Q: The target is mitochondrial glutaredoxin-2 from Apocrita: MGSVSSTKRPIMPSTRDLVNELIAKDSIVIFSKTYCPYCTMAKKVFDSLKKTYTAVELDDREDAQEIQDVLGEITGARTVPRVFLNGECLGGGTDVKKLYENGELEKKF

The starting nanobody, numbered sequentially along its chain, is: QLQLVESGGGLVQAGGSMRLSCAASRNIADLLVGWHRQAPGKQRELVAKIYYSVTYYADSVKGRFTISRDNTKNTVYLQMNSLKVEDTAVYYCAASYLARPPKYWGQGTQVTVSS

Predicted starting complex, target first:
Amino acid sequence: MGSVSSTKRPIMPSTRDLVNELIAKDSIVIFSKTYCPYCTMAKKVFDSLKKTYTAVELDDREDAQEIQDVLGEITGARTVPRVFLNGECLGGGTDVKKLYENGELEKKF
Amino acid sequence: QLQLVESGGGLVQAGGSMRLSCAASRNIADLLVGWHRQAPGKQRELVAKIYYSVTYYADSVKGRFTISRDNTKNTVYLQMNSLKVEDTAVYYCAASYLARPPKYWGQGTQVTVSS
């Protein structure tokens, strides 16, 4: 990685491979927690567009924190939702909603 | 910095096959590479993508199209079988680092499927 060792938990190679694989295997992938309102917001945007997505629910995964650490490293934010379209990170729920409302999201398909 | 050149397009009869190639000017083994297409009057759409050994296909092409890569030749392929008139489009190769927007695009190659 090359960043300063200020984080407390190393990112294991298998977790990074898993996250990369999850992002790559569907056109729309949402890292999510089931009770998160911003996660619901992101899902509703794609529902409104009639687009299917894969939701990776982190609620009870033993590796949830490691997954979020990888998301932080590759996108700059570890919070959910973390939304990917065709491999591109679109940001979180409010970012996706803004893209939808200004018409830019539809141009990315 | 990275040029992508598509080739292999042309005219083909419905039911036929065609293979597209996307040749890169340098190593692309660590990039996500995708084939997109744009039919007249329609928005561009992702057809297939590959990242290492992981592949994705749009529902409209599953079972008919196969994406693959040859890293010794810096080339990604799209094998298109059982072609339909609806597959008529300009096909574009695109590459990016994972999580980033597509940064590199080819100029496109025309595929025309006649009935």

A: Every structure and binding outcome here is computed, and none is measured.

Q: Is this binder improved by P101A?

A: It appears not; predicted binding worsens sharply. P101, in the binder's CDR3 loop, rests against target E88, and with alanine there is no reliable bound arrangement. Proline restricts the backbone, so it may hold the loop in shape as well as supplying a contact.

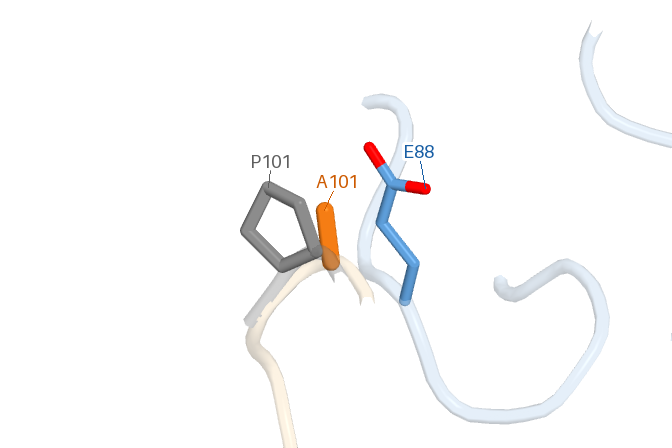
P101A overlaid on the earlier pose near target E88, with the old side chain gray, the new one orange and target residues blue. Throughout, dashed lines are the polar contacts of just the one model drawn; the text follows the consensus of the predictions, so the two can differ.

Q: Judge the L98I variant: does predicted binding to the target drop?

A: No, it is predicted to climb substantially. Both side chains at this CDR3 position lie against target N20 and I23, but with isoleucine, neighboring binder A99 also reaches target I74. Isoleucine branches closer to the backbone, which may seat the loop better against these helical residues. This becomes the working design.

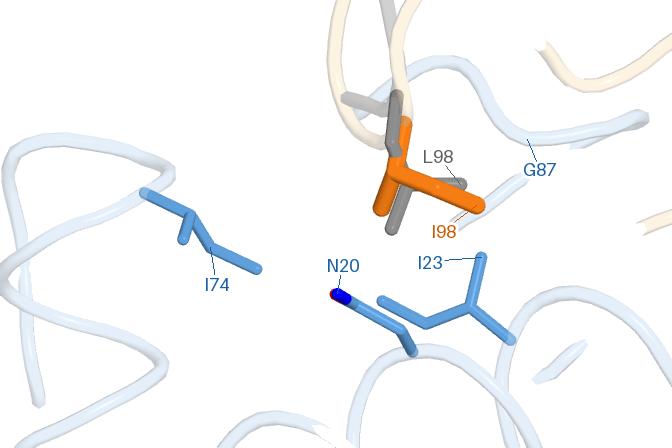
L98I beside target N20, I23, I74 and G87.

Q: Is binding impaired by Y52K in the predictions?

A: Not at all; modelled binding is enhanced. Y52 in the binder's CDR2 has no consistent target partner, whereas lysine just grazes target D17. The contact is light, but attraction between opposite charges could explain the gain. K52 joins I98 in the working design.

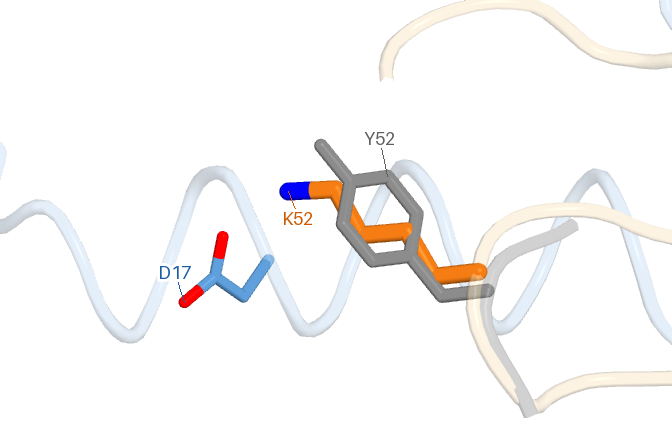
Y52K near target D17.

Q: Which better describes the I98L variant: a stronger predicted binder than the working design, or a weaker one?

A: A weaker one, as computed. Leucine still meets target N20 and I23, so the partners alone do not explain the loss. The reversal supports the idea that side-chain shape matters here, and I98 stays.

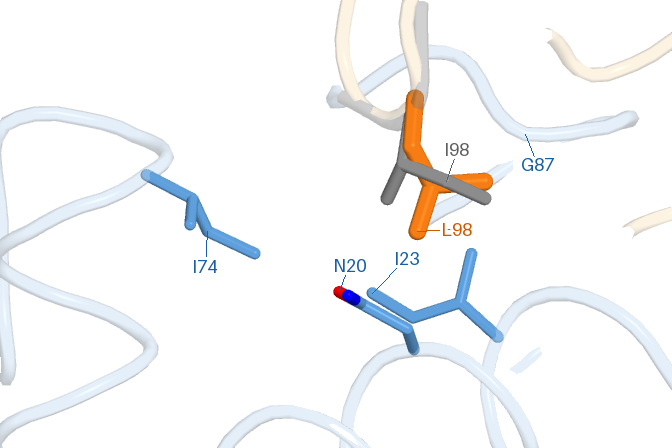
I98L with target N20, I23, I74 and G87.

Q: Is the binder improved by Y51W?

A: It appears not; expected binding worsens. Y51 in CDR2 sits against target N20 and A24 and hydrogen-bonds to N20. Tryptophan touches target N20 and E21, giving up both the hydrogen bond and the A24 contact. Its larger ring, with no hydroxyl, probably fits this helix less well.

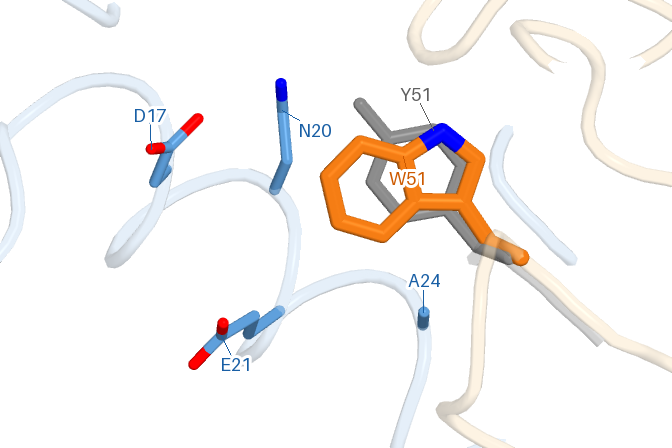
Y51W among target D17, N20, E21 and A24.

Q: Judge the variant combining I98L and R100S: does modelled binding drop?

A: Yes, it drops steeply in the prediction. Binder L98 keeps target N20 and I23 as partners. In CDR3, R100 only brushes target G87 and E88, and serine brushes those and C89. Since I98L alone costs less, R100S seems to add harm, though such faint contacts do not show why.

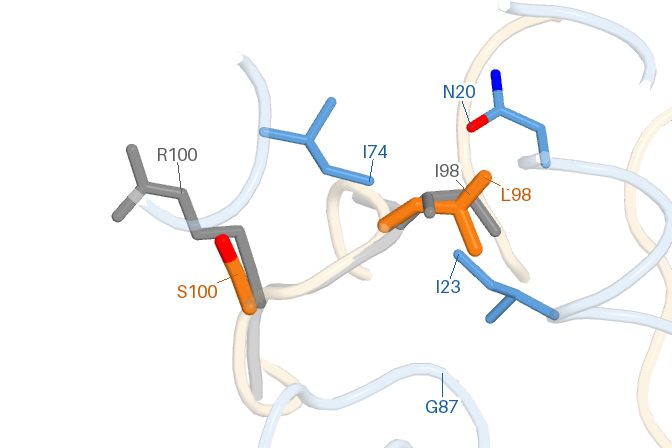
I98L and R100S with target N20, I23, I74 and G87.

Q: Is predicted binding impaired by Y56R?

A: Yes, it is predicted to be badly impaired. Y56 in CDR2 lies across target K25, D26 and S27. Arginine forms a salt bridge with D26 but leaves S27, and binder K49 loses contact with target A24. The new charge pair apparently cannot replace a broad aromatic face.

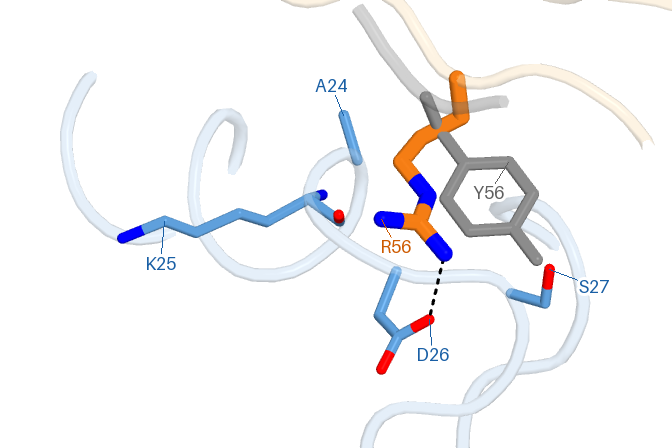
Y56R beside target A24, K25, D26 and S27.

Q: With Y51R and Y56M together, is the predicted binder stronger or weaker than the working design?

A: A far weaker one is predicted. The two CDR2 tyrosines cover target N20, A24 and K25 through S27, and without them the binder has no convincing placement. Trading both rings for flexible chains may remove too much support, but the two effects cannot be separated.

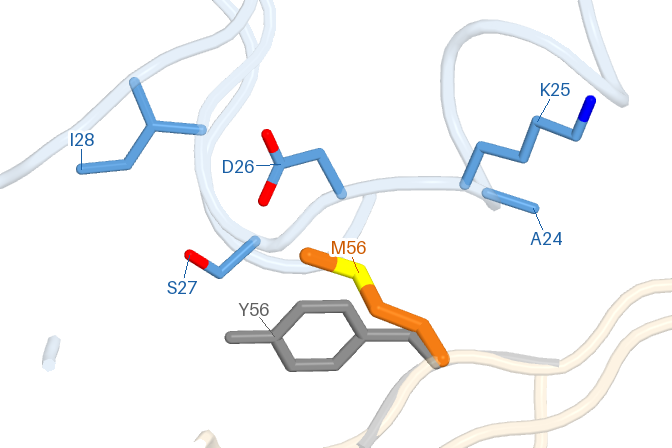
Y56M overlaid on the earlier pose, with target A24 through I28.

Q: Is this binder improved by V54D?

A: It appears not; computed binding worsens greatly. V54 in CDR2 nestles against target E21, A24 and K25. Aspartate keeps only E21, placing two negative charges close together. Repulsion and lost nonpolar contact probably both contribute.

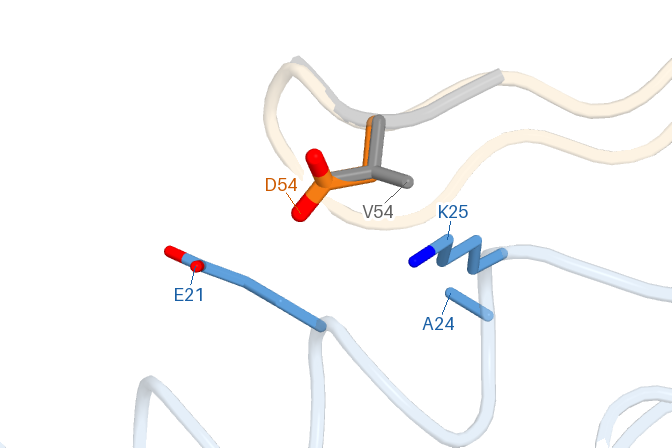
V54D facing target E21, A24 and K25.

Q: Judge the variant with Y56W and A99G: does predicted binding drop?

A: No, it is expected to climb. Binder W56 keeps target D26 and S27 but leaves K25. G99 gives up alanine's contact with target I74 while retaining backbone hydrogen bonds to target G87 and C89. Elsewhere, binder framework residue Q43 gains a hydrogen bond to the backbone of target K107, binder Y51 reaches target E21, and binder K49 loses target A24. A broader ring or a more pliable loop could help, but neither can be credited alone. Both substitutions enter the working design.

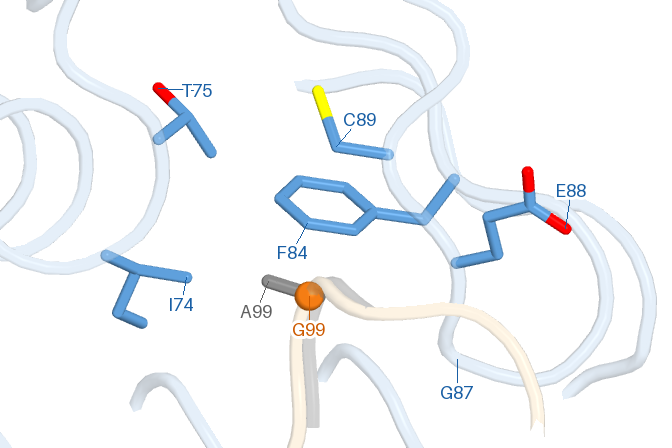
A99G with target I74, T75, F84 and G87 through C89.

Q: Is modelled binding impaired by G99Q?

A: Yes, severely, by prediction. Binder G99 pairs its backbone with those of target G87 and C89, whereas the glutamine variant finds no dependable binding position. Such a close approach may leave little room for a long side chain.

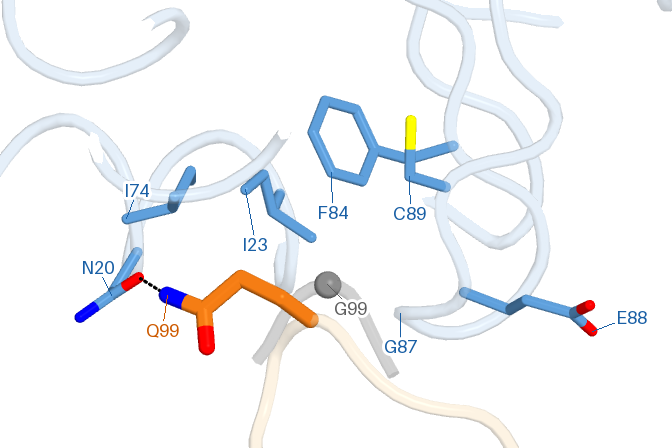
G99Q with target residues including I74, F84, G87 and C89.

Q: Which better describes G99R: a stronger predicted binder than the working design, or a weaker one?

A: A much weaker one, as modelled. Glycine's backbone pairing with target G87 and C89 gives way to an uncertain complex. Arginine's bulk is a likely obstacle, and its charge may also sit poorly near nonpolar target I74.

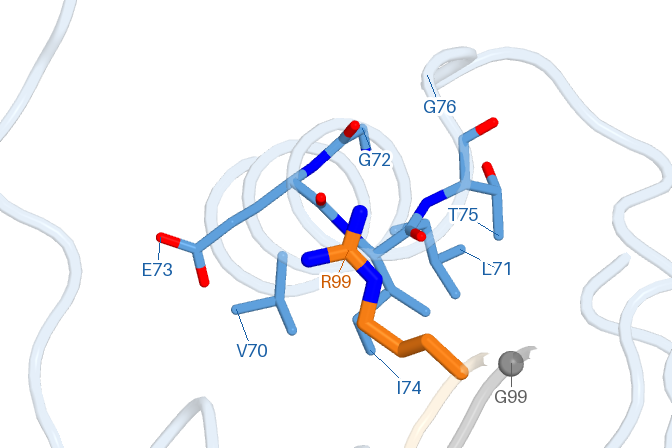
G99R overlaid on the earlier pose, with target V70 through G76.

Q: Is the binder improved by Y51F together with I98N?

A: It appears not; predicted binding is far worse, with no trustworthy arrangement on the target. Phenylalanine lacks the hydroxyl that binder Y51 can offer target N20, while asparagine puts a polar group where binder I98 meets nonpolar target I23. Either or both could be responsible.

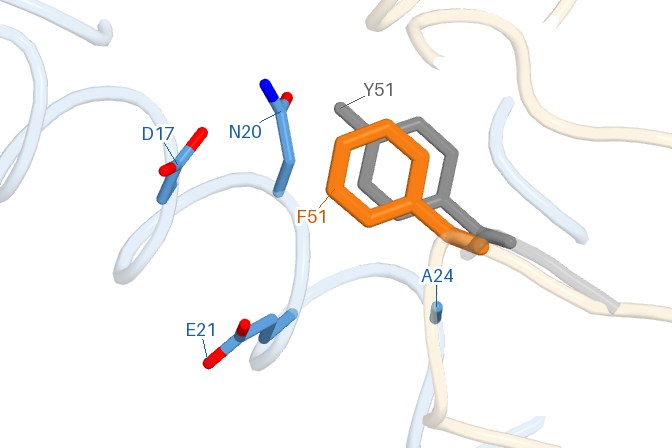
Y51F among target D17, N20, E21 and A24.

Q: Judge the variant with G99L and R100H: does computed binding drop?

A: Yes, the predicted drop is large. Binder G99 bonds to the backbone of target G87 and C89, and binder R100 skims target G87 and E88, but the variant cannot be placed with confidence. Crowding by leucine would fit the glutamine and arginine results, although histidine may contribute.

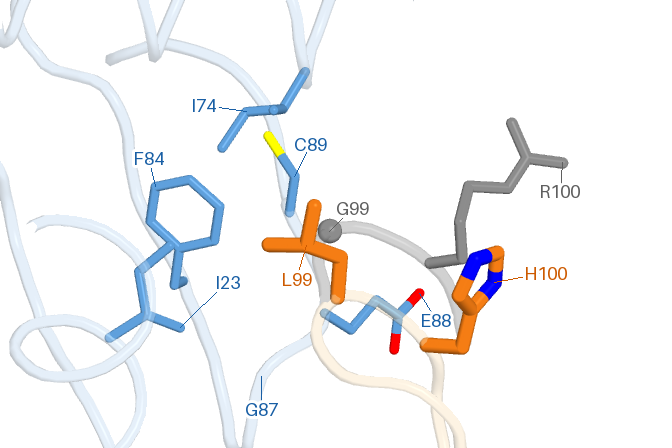
G99L and R100H with target I23, I74, F84 and G87 through C89.

Q: Is predicted binding impaired by W56Y plus I98L?

A: Yes, it is expected to be impaired. Binder Y56 regains target K25, binder K49 picks up target A24 and N86, and binder L98 keeps target N20 and I23. However, binder Y51 loses target E21, and binder K52 loses the salt bridge it makes with target D17 in the working design. I98L is unfavorable by itself in an earlier variant, so this does not establish that tryptophan beats tyrosine.

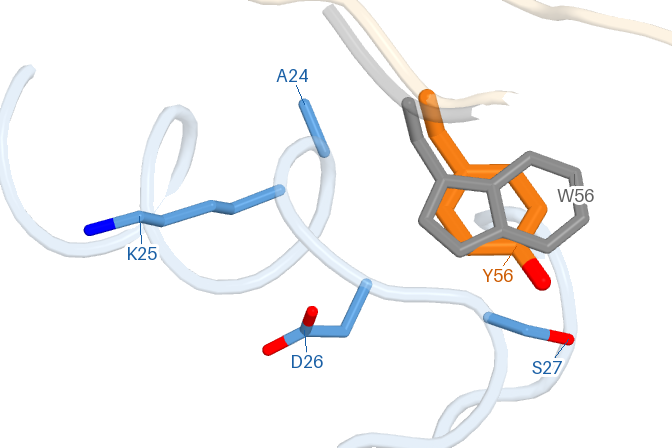
W56Y beside target A24, K25, D26 and S27.

Q: Does L32S make a stronger predicted binder than the working design, or a weaker one?

A: A weaker one, in the prediction. L32 in CDR1 only lightly meets target A24, N86 and G87. Serine makes no lasting contact, and the salt bridge from binder K52 to target D17 disappears. Leucine may help by supporting the neighboring binder loops.

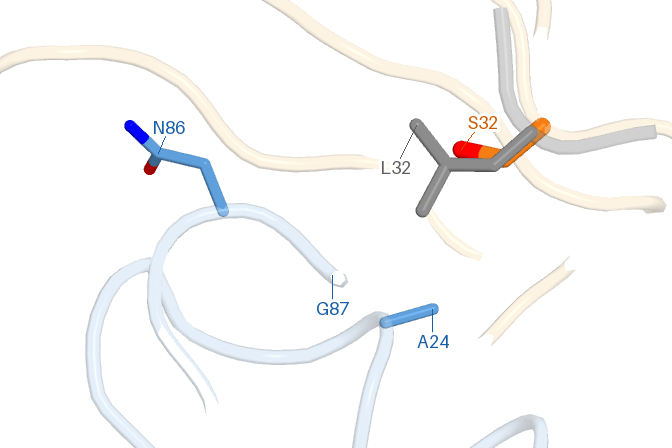
L32S near target A24, N86 and G87.

Q: Is this binder improved by G99V?

A: It appears not; modelled binding worsens sharply. Valine keeps the backbone bonds to target G87 and C89 and adds contact with target I74 and F84, but binder Q43 loses its bond to target K107. The branched side chain may shift the binder to make room, so extra contact need not mean a better fit.

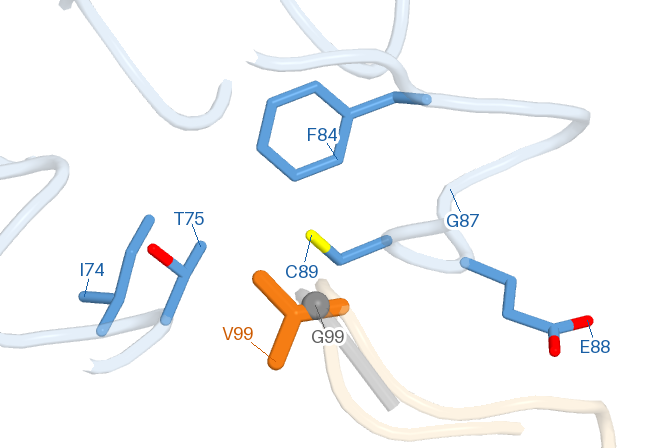
G99V with target I74, T75, F84 and G87 through C89.

Q: Which design comes out best overall?

A: The one carrying Y52K, Y56W, L98I and A99G. It is predicted to bind far better than the start, with a confidently modelled interface.

Its sequence is: QLQLVESGGGLVQAGGSMRLSCAASRNIADLLVGWHRQAPGKQRELVAKIYKSVTWYADSVKGRFTISRDNTKNTVYLQMNSLKVEDTAVYYCAASYIGRPPKYWGQGTQVTVSS

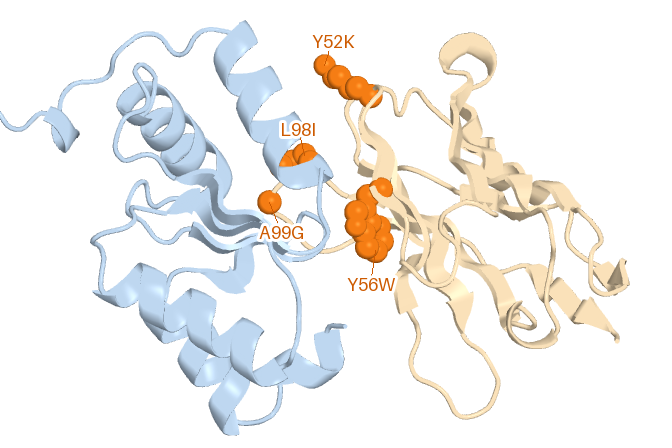
The whole final complex, with the target pale blue, the binder pale orange and side chains that differ from the start as orange spheres.

Q: What does this target want from a binder?

A: In CDR3, the predictions favor isoleucine at 98 against target N20 and I23, proline at 101 against target E88, and a very small residue at 99, glycine or alanine, whose backbone pairs with target G87 and C89.

In CDR2, they favor tyrosine at 51 to hydrogen-bond with target N20, lysine at 52 near target D17, nonpolar valine at 54 against target E21, A24 and K25, and an aromatic ring at 56 over target D26 and S27. Around these, binder K49 and Q43 bond to the target backbone at D26 and K107 respectively, and binder L46 rests on target N86.

The predictions disfavor bulk at binder position 99, a negative charge at 54, tryptophan at 51, arginine at 56 and leucine at 98. They also favor keeping binder L32 and probably R100, light as their contacts are.